Side-chain substitutions in an antibody Fv against an ABM domain protein

The binder covers a mostly helical surface of its target, along with neighbouring loops and part of a strand, where acidic side chains lie beside nonpolar ones. The target is an ABM domain-containing protein from a Gemmatimonadota bacterium. Every structure and binding outcome here comes from computation, not experiment.

Target sequence, possibly one domain of the protein: MSCTVIVEFRATQEGAAEFRQSLHEALRTTRNYDGNLMCEELHNQDDPCSFVVFQKWSERAKQEAYLNWRGETGLMDEIGPLLDGDPTIRIFDQIPTG

Starting Fv: VH: QVQLQESGPGLVKPSETLSLTCTVSGGSVISGDLIWGWIRQPPGKGLEWIGSINDGRKTRYNPSLKSRVTISVDTSKNQFSLKMNSMTAADTAVYYCARRDFGYDSDDGPHPLPKKDYWGQGTLVTVSS VL: QSALTQPPSVSGAPGQRVAISCTGSSADVGGYLLIHWYQQLPRTAPKLLIYGSNEHISGVPDRFSGSQSGTSASLVITGLQPEDEADYFCQSFEIFKRTKVFGTGTKVTVL

Computed backbone of the complex, before any changes:
């Protein structure tokens, strides 16, 4: 079952520039991970510390495997110190418009 | 075939520092993300994760133990180490080293192989008062 | 803080089906935890049995299966055999805390 994922990050003031660079590089791998259909990085125009990653996955199980892989292989060890609090992850069904 | 073996003292006095080493033998032509960890199990009880180090550089520790634990790697000796300060009787346990392989090769590789866990046989560490 | 709760014991006769639950709290990441299952035979190191929802490690019999929904996971053994008598632990990685958490453990007894 496919899903749409929104991940929200808040960086610290002093970490925002490094976080942006690190996130950009990490998302190259995300776009190539089995099951990823789309991954976009958004930066809040009014808040330099606020970032959103918008993703679509072919199957929720593949998104979950990806997230576990990221957790175990250390992305959060790299970016976590740059963040002001935990990211939020919300997972959605896409409702067709018609 | 990868094999892990714990070595170190079986007996530690209260308040002293435990030092354990995990030696890795056997080769793998497969490269990938490697997670090294220490886990302990008090006799007759469950498993407690102590900490881990990924790809030899970044460490993570169980928050309840963080103030007294150090994990390090010595790449020249193919060894992975645990130091735990201020040992007490509550730290008596079988200590395991473990390695989790996330499959092959590149940081842009999209196809993780099935997970492989390698565990040492464990070493009992007794803290005698 | 975070814990993965399992029943202390389950039992069944040879050939029967047993199920072991593993439940995290809602504070443990909702549906983001990928639950793995370990078997620990007496006086041996734990052995990874099921990775994630239902990926079998090489050599694991088909009678073992896993499923996961939300903060809950289940390990099912169909056709229970005497050699399946062991302790079973679920394990998850708390992504944002960067910590591993083991379940409380379940002893499976074959009657």
């Amino acid at each position: 079952m496919s899903c749409t994922v929104i991940v929200e990050f808040r960086a610290t003031q002093e970490g925002a520039a490094e976080f942006r660079q690190s996130l950009h590089e990490a998302l190259r791998t995300t776009r190539n991970y089995d099951g990823n259909l789309m991954c976009e990085e958004l930066h809040n125009q009014d808040d330099p510390c606020s970032f959103v990653v918008f993703q679509k996955w072919s199957e929720r199980a593949k998104q979950e495997a990806y997230l576990n892989w990221r957790g175990e292989t250390g992305l959060m060890d790299e970016i976590g110190p740059l963040l002001d609090g935990d990211p939020t992850i919300r997972i959605f069904d896409q409702i067709p418009t018609g | 075939q990868v094999q892990l073996q714990e070595s170190g003292p079986g007996l530690v006095k209260p308040s002293e520092t435990l030092s354990l080493t995990c030696t890795v033998s056997g080769g793998s032509v497969i490269s990938g993300d490697l997670i090294w960890g220490w886990i302990r199990q008090p006799p007759g009880k469950g498993l407690e994760w102590i900490g881990s180090i990924n790809d030899g550089r970044k460490t993570r520790y169980n928050p309840s133990l963080k103030s007294r634990v150090t994990i390090s790697v010595d790449t020249s000796k193919n060894q992975f180490s645990l130091k735990m300060n201020s040992m007490t009787a509550a730290d008596t346990a079988v200590y395991y080293c473990a390695r989790r392989d996330f499959g092959y090769d590149s940081d842009d590789g999209p196809h993780p192989l099935p997970k492989k866990d390698y565990w040492g046989q464990g070493t009992l560490v007794t803290v005698s008062s | 803080q975070s814990a993965l709760t399992q029943p202390p014991s389950v039992s069944g006769a040879p050939g029967q089906r047993v199920a072991i639950s593993c439940t995290g709290s809602s504070a443990d990441v909702g549906g983001y935890l990928l639950i793995h299952w370990y078997q620990q035979l007496p006086r041996t190191a734990p052995k990874l049995l099921i990775y994630g929802s239902n990926e079998h490690i090489s050599g694991v019999p088909d009678r073992f299966s896993g499923s996961q929904s939300g903060t809950s996971a289940s390990l099912v053994i169909t056709g229970l055999q005497p050699e399946d008598e062991a302790d079973y632990f679920c394990q998850s990685f708390e992504i944002f805390k960067r910590t591993k958490v083991f379940g409380t453990g379940t002893k499976v007894t074959v009657l």

Binder residues are marked HC (heavy chain) or LC (light chain), and unmarked residues are the target's. Numbering is sequential along each chain and follows no antibody scheme. The starting Fv is the first running best.

1. Predicted binding by the LC F96E variant trails that of the running best. In CDR-L3, LC Phe96 rests against the target's Met76, Asp86, Pro87 and Ile89. The variant cannot be placed reliably, so its contacts are unknown, but a carboxylate probably suits neither this largely nonpolar patch nor the charge of Asp86.

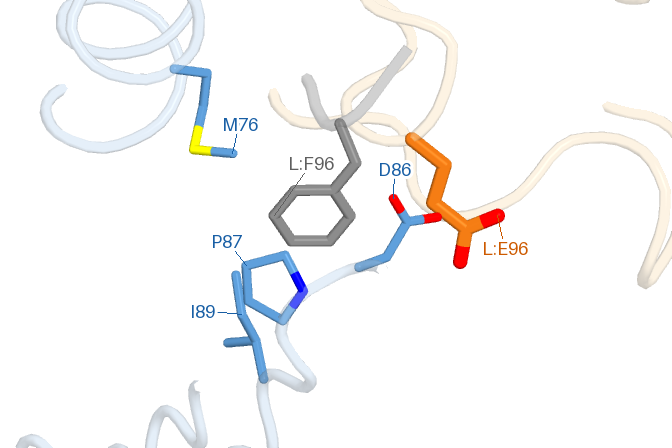
LC F96E laid onto the earlier pose, with the old side chain gray, the new one orange and target Met76, Asp86, Pro87 and Ile89 blue. These views use one predicted model apiece and draw its polar contacts as dashes; some don't hold up in repeat predictions, and the text doesn't count them.

2. What LC E55I produces is tighter predicted binding. The CDR-L2 glutamate has no steady partner, whereas isoleucine lies against helical Ala61 and Ala65. Covering these small nonpolar side chains, and removing a negative charge near an acidic surface, may both help. Elsewhere, the LC Ser53 backbone gains a hydrogen bond to Glu64 and LC Lys97 a salt bridge to Asp86, while HC Asn54 and HC Arg60 lose hydrogen bonds to target backbone. The substitution is carried forward.

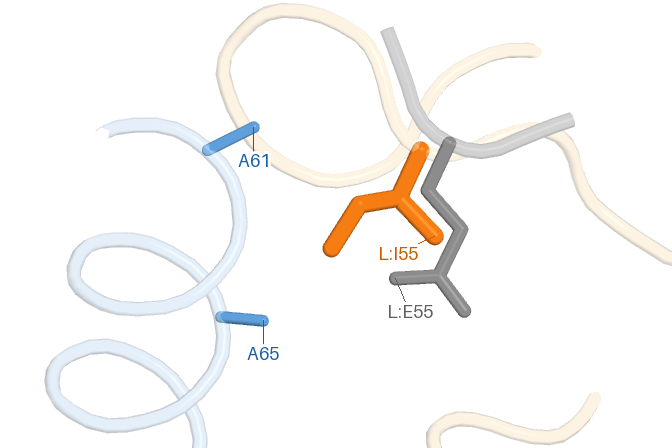
LC E55I with target Ala61 and Ala65, the old binder laid onto the new pose.

3. The binder with LC L34R is expected to bind far less avidly than the running best. The CDR-L1 leucine fits against Glu64, Leu67 and Asn68. Arginine forms a salt bridge with Glu64 but gives up Leu67, as does LC Tyr32. Hydrogen bonds from LC His36 to Asn68 and from the LC Ser53 backbone to Glu64 also disappear, suggesting that the long, charged side chain unsettles its neighbours.

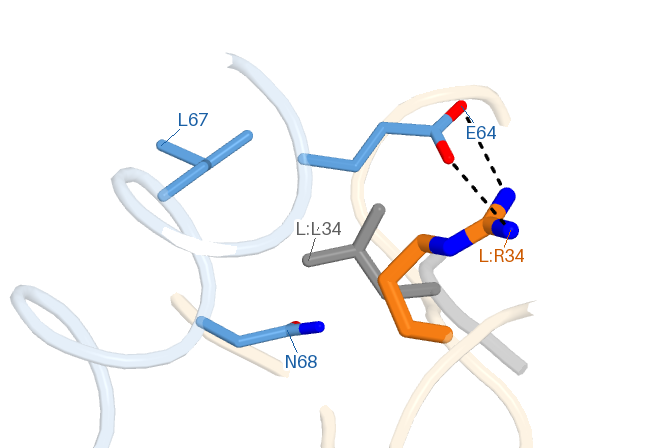
LC L34R with target Glu64, Leu67 and Asn68.

4. LC F93Y is predicted to disfavor complex formation. The CDR-L3 phenylalanine lies over Asn68, Gly71 and Glu72. Tyrosine adds a hydrogen bond to the Gly71 backbone but leaves Asn68. Although the HC gains contacts, LC Ile55 loses Ala65 and LC Lys97 its bridge to Asp86. The new bond may not repay the cost of accommodating a hydroxyl.

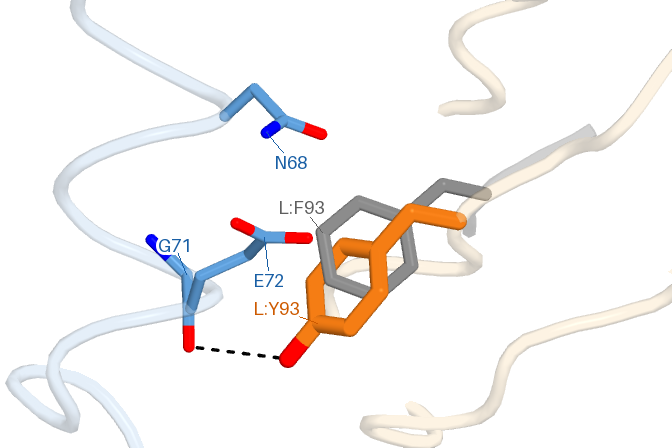
LC F93Y with target Asn68, Gly71 and Glu72.

5. Modelled binding by the HC I35R variant resembles that of the running best. This CDR-H1 position trades packing against Glu72 for a salt bridge with Asp77. Among other adjustments, LC Ile95 reaches Met76 and LC Ile55 leaves Ala65. Gains and losses appear to cancel, and isoleucine stays.

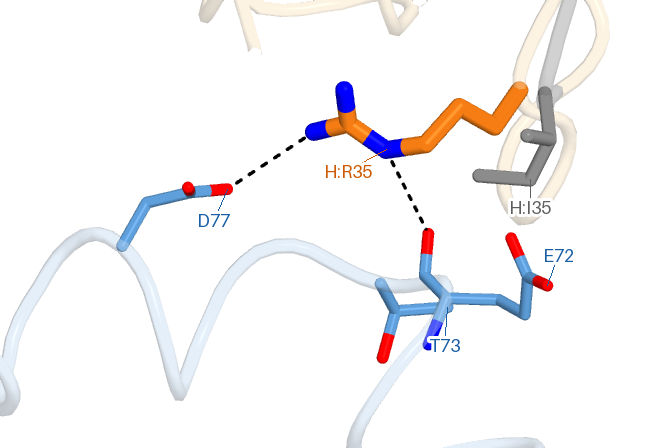
HC I35R with target Glu72, Thr73 and Asp77.

6. What LC F93V produces is weaker computed binding. Where phenylalanine covers Asn68, Gly71 and Glu72, valine only grazes the latter pair, and LC Tyr32 loses Ile89. Glycine leaves the helix backbone exposed to a flat ring, and valine, though nonpolar, seems too short to fill that space.

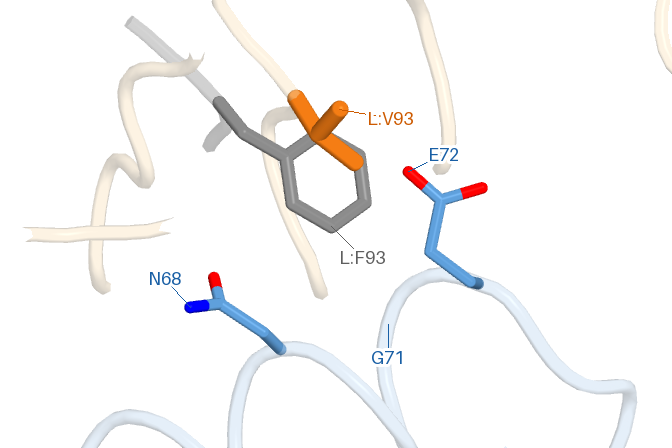
LC F93V with target Asn68, Gly71 and Glu72.

7. The binder with HC R60Q is expected to bind more avidly than the running best. The CDR-H2 arginine forms a salt bridge with Asp77, while glutamine makes no lasting contact. Nearby, HC Lys58 gains a hydrogen bond to the Gly74 backbone. Exposed salt bridges often contribute little, since both charges must shed water, but the contacts do not fully explain the gain. The substitution is carried forward.

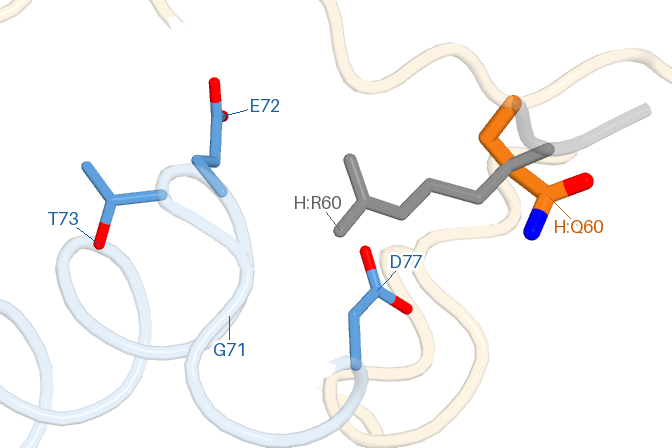
HC R60Q with target Gly71, Glu72, Thr73 and Asp77.

8. HC K58S is predicted to leave complex formation essentially unaffected. Lysine bonds to the Gly74 backbone, leans on Asp77 and pairs with Glu78. Serine replaces all this with a hydrogen bond to Asp77, suggesting that this edge of the interface accepts different polar arrangements. Lysine stays.

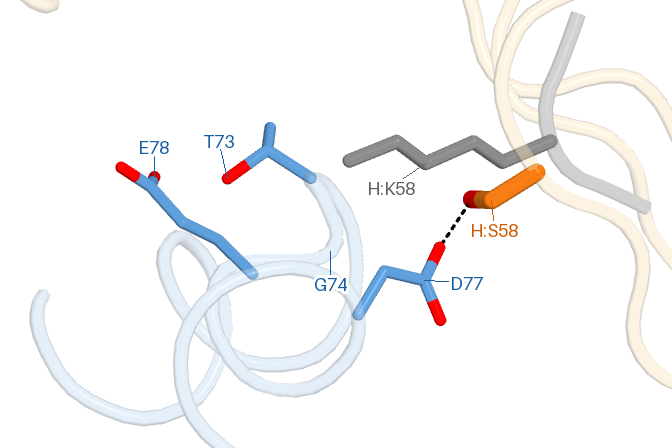
HC K58S with target Thr73, Gly74, Asp77 and Glu78.

9. Predicted binding by the LC I95F variant falls far behind that of the running best. The CDR-L3 isoleucine touches Leu67, and phenylalanine also reaches Arg70, Gly71 and Met76. However, LC Phe93 loses Asn68, LC Lys97 loses its bridge to Asp86, and LC Arg98 shifts its packing from Gly71 to Met76 and Asp77. The larger ring probably gains its contacts at the expense of the loop's overall fit.

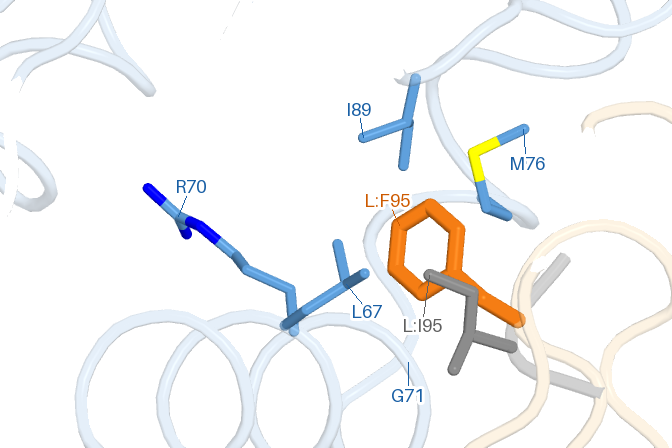
LC I95F with target Leu67, Arg70, Gly71, Met76 and Ile89.

10. What HC L113N produces is nearly unaltered modelled binding. The CDR-H3 leucine sits against Ala65, which asparagine merely brushes, while HC Pro112 picks up Asp34. The leucine's contact appears dispensable, but the running best is unchanged.

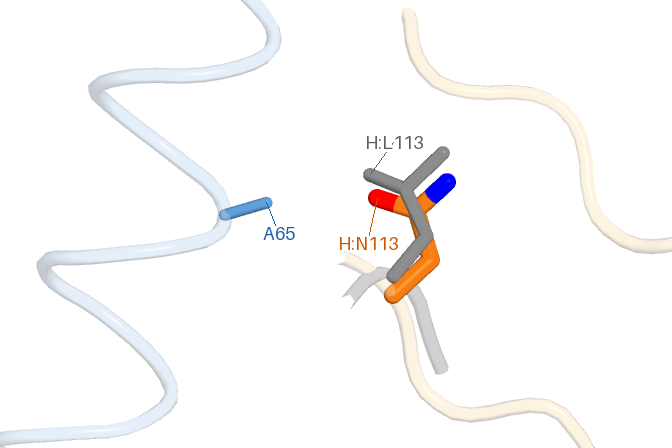
HC L113N with target Ala65.

11. The binder with LC Y51K is expected to bind much less avidly than the running best. This framework tyrosine covers Ala65 and Asn68 and hydrogen-bonds to the latter. Lysine finds no stable partner and the pose shifts: HC Gln60 gains bonds to the Gly71 backbone and Asp77, but HC Asp33 loses its bond to Trp69 and LC Leu34 leaves Leu67. The ring seems to help seat the Fv on the helix.

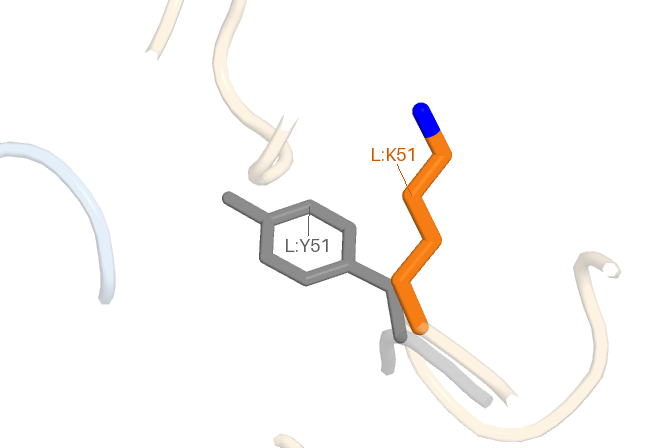
LC Y51K, the old binder laid onto the new pose, with no target residue near enough to draw.

12. LC F96Y is predicted to strongly disfavor complex formation. Tyrosine keeps Asp86, Pro87 and Ile89 and hydrogen-bonds to the Pro87 backbone, but loses Met76. Despite some gains elsewhere, the LC Lys97 bridge to Asp86 and the HC Lys58 bond to Gly74 break. Together with the glutamate result, this suggests that the patch prefers a wholly nonpolar side chain.

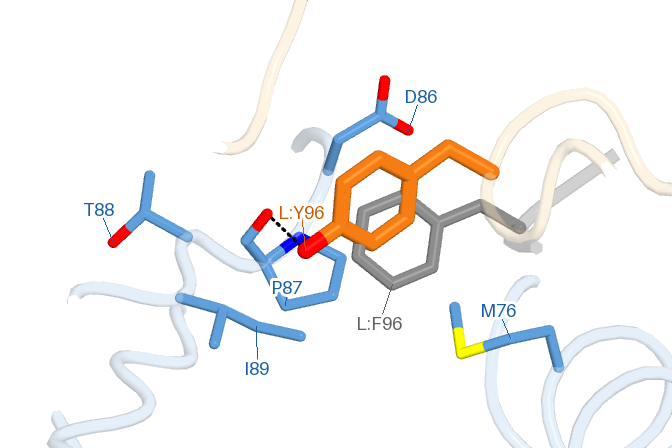
LC F96Y with target Met76, Asp86, Pro87, Thr88 and Ile89.

13. Computed binding by the LC F93K variant trails that of the running best by a wide margin. The ring over Asn68, Gly71 and Glu72 is gone, and no trustworthy pose emerges to show what replaces it. A flexible, charged chain is plausibly a poor substitute for a flat nonpolar face.

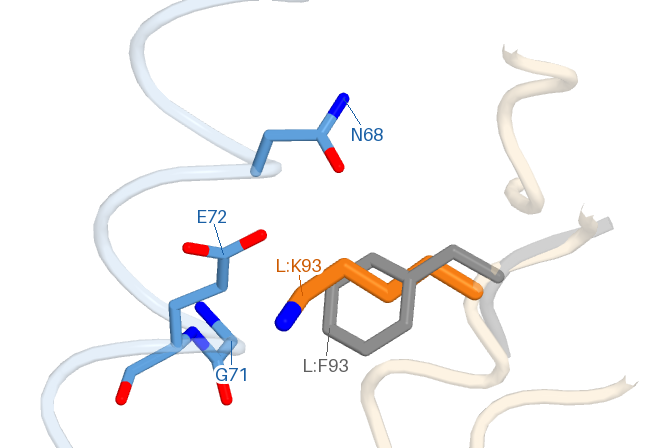
LC F93K with target Asn68, Gly71 and Glu72.

14. What HC P114V produces is tighter predicted binding. The CDR-H3 proline has no consistent contact, valine only skims Asn68, and HC Leu113 loses Ala65. These contacts do not account for the improvement, though releasing proline's backbone constraint may let the loop settle better. The substitution is carried forward.

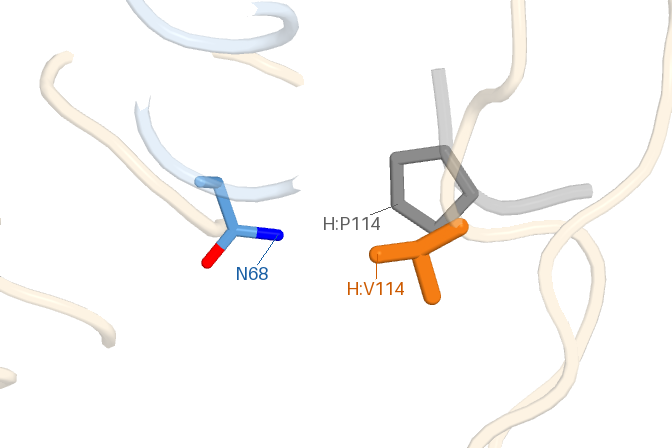
HC P114V with target Asn68.

15. The binder with HC F102W is expected to bind less avidly than the running best. The CDR-H3 phenylalanine meets Trp69 and Glu72, and tryptophan keeps both while adding Asn68. No lost contact explains the decline, but the bulkier ring may fit less comfortably.

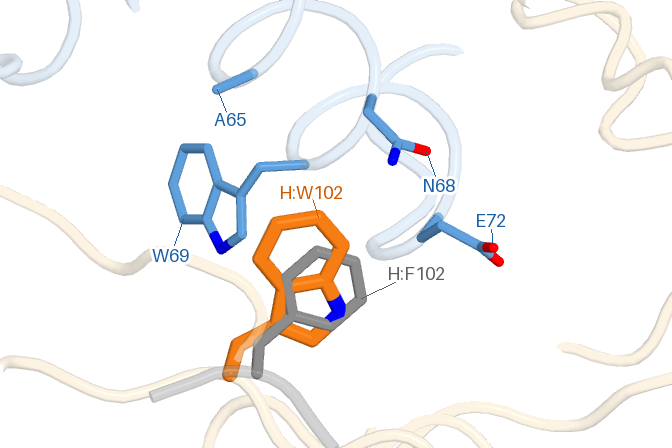
HC F102W with target Ala65, Asn68, Trp69 and Glu72.

16. LC F93K, now in a binder carrying HC Val114, is predicted to strongly disfavor complex formation. Lysine retains the ring's contacts with Gly71 and Glu72, adding a hydrogen bond to Asn68 and a salt bridge to Glu72, while LC Phe96 loses Asp86. These polar partners apparently cannot make up for removing the ring and bringing a charge into its place.

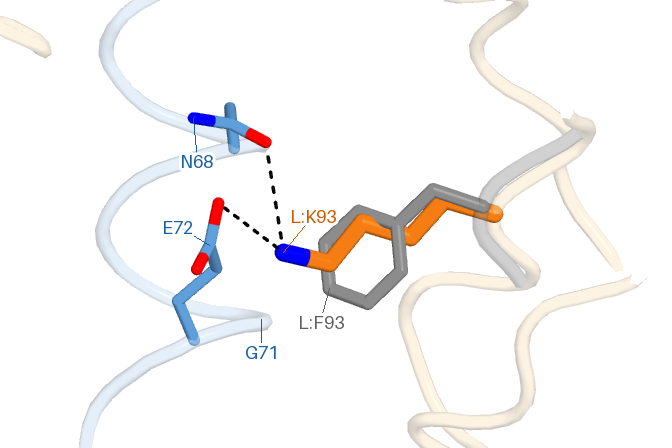
LC F93K with target Asn68, Gly71 and Glu72.

17. Modelled binding by the LC S53R variant trails that of the running best. The CDR-L2 serine hydrogen-bonds to Glu64 through both backbone and side chain. Arginine keeps the backbone bond and forms a salt bridge with Glu64, but also presses against the target's Arg60. Repulsion between these like charges probably outweighs the new pairing.

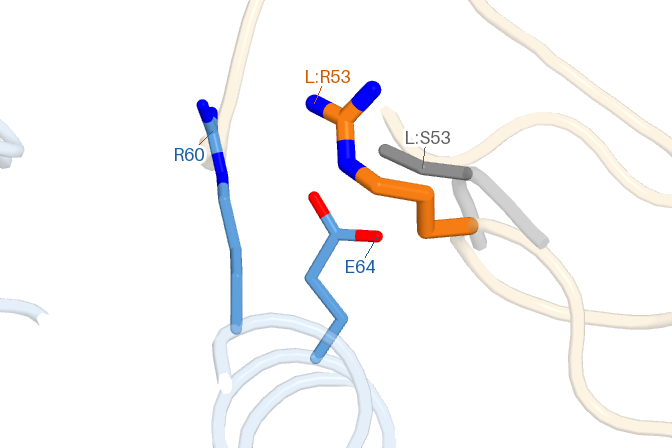
LC S53R with target Arg60 and Glu64.

18. What HC P112A produces is about the same predicted binding. The CDR-H3 proline touches Tyr33 and Trp69, and its backbone hydrogen-bonds to Tyr33. Alanine gives up the packing against Tyr33 but retains the bond and the Trp69 contact, which may be enough. Proline stays.

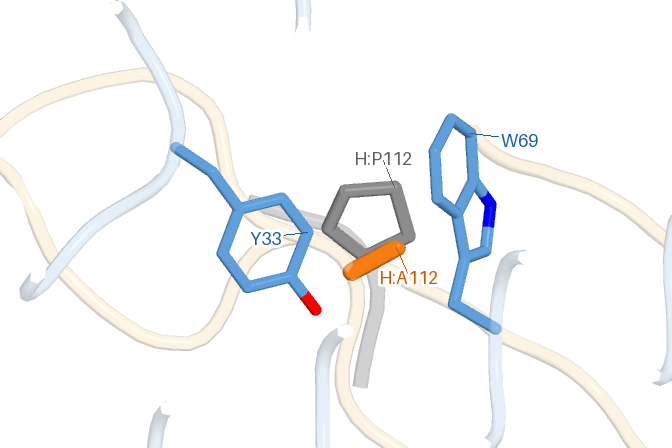
HC P112A with target Tyr33 and Trp69.

The overall best is variant 14, carrying LC E55I, HC R60Q and HC P114V. Its interface is modelled with confidence, and its predicted binding is far better than that of the starting Fv.

Final Fv: VH: QVQLQESGPGLVKPSETLSLTCTVSGGSVISGDLIWGWIRQPPGKGLEWIGSINDGRKTQYNPSLKSRVTISVDTSKNQFSLKMNSMTAADTAVYYCARRDFGYDSDDGPHPLVKKDYWGQGTLVTVSS VL: QSALTQPPSVSGAPGQRVAISCTGSSADVGGYLLIHWYQQLPRTAPKLLIYGSNIHISGVPDRFSGSQSGTSASLVITGLQPEDEADYFCQSFEIFKRTKVFGTGTKVTVL

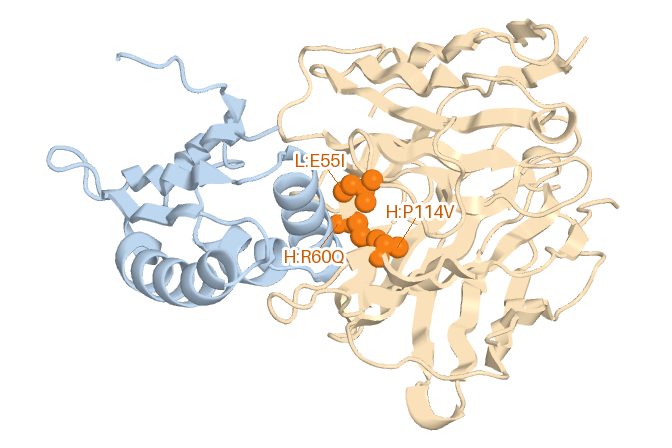
The final complex, with the target pale blue, the binder pale orange and side chains that differ from the start as orange spheres.

Against this target, the predictions favor closely fitted aromatic and aliphatic side chains on the LC. They favor phenylalanine at LC 93, over Gly71 and Glu72, and at LC 96, against Met76, Pro87 and Ile89. Along the helix they favor LC Tyr51 at Ala65 and Asn68, LC Leu34 and LC Ile95 at Leu67, and LC Ile55 at Ala61 and Ala65, with small, polar LC Ser53 beside Glu64. On the HC they prefer phenylalanine at 102 against Trp69, and glutamine at 60 and valine at 114 despite little direct contact. HC positions 35, 58, 112 and 113 each tolerate the substitution tried.

In the final model, HC Arg100 and LC Lys100 pair with Glu72, LC Arg98 with Asp77 and LC Lys97 with Asp86, although no variant tests these residues directly. Acidic as the surface is, the predictions argue against placing charges at LC 34, 51, 93 or 96, or an arginine beside the target's Arg60. They also disfavor adding hydroxyls to the CDR-L3 phenylalanines, shrinking LC 93, or enlarging LC 95 or HC 102. Overall, they favor preserving a snug fit over adding a hydrogen bond or salt bridge that disturbs it.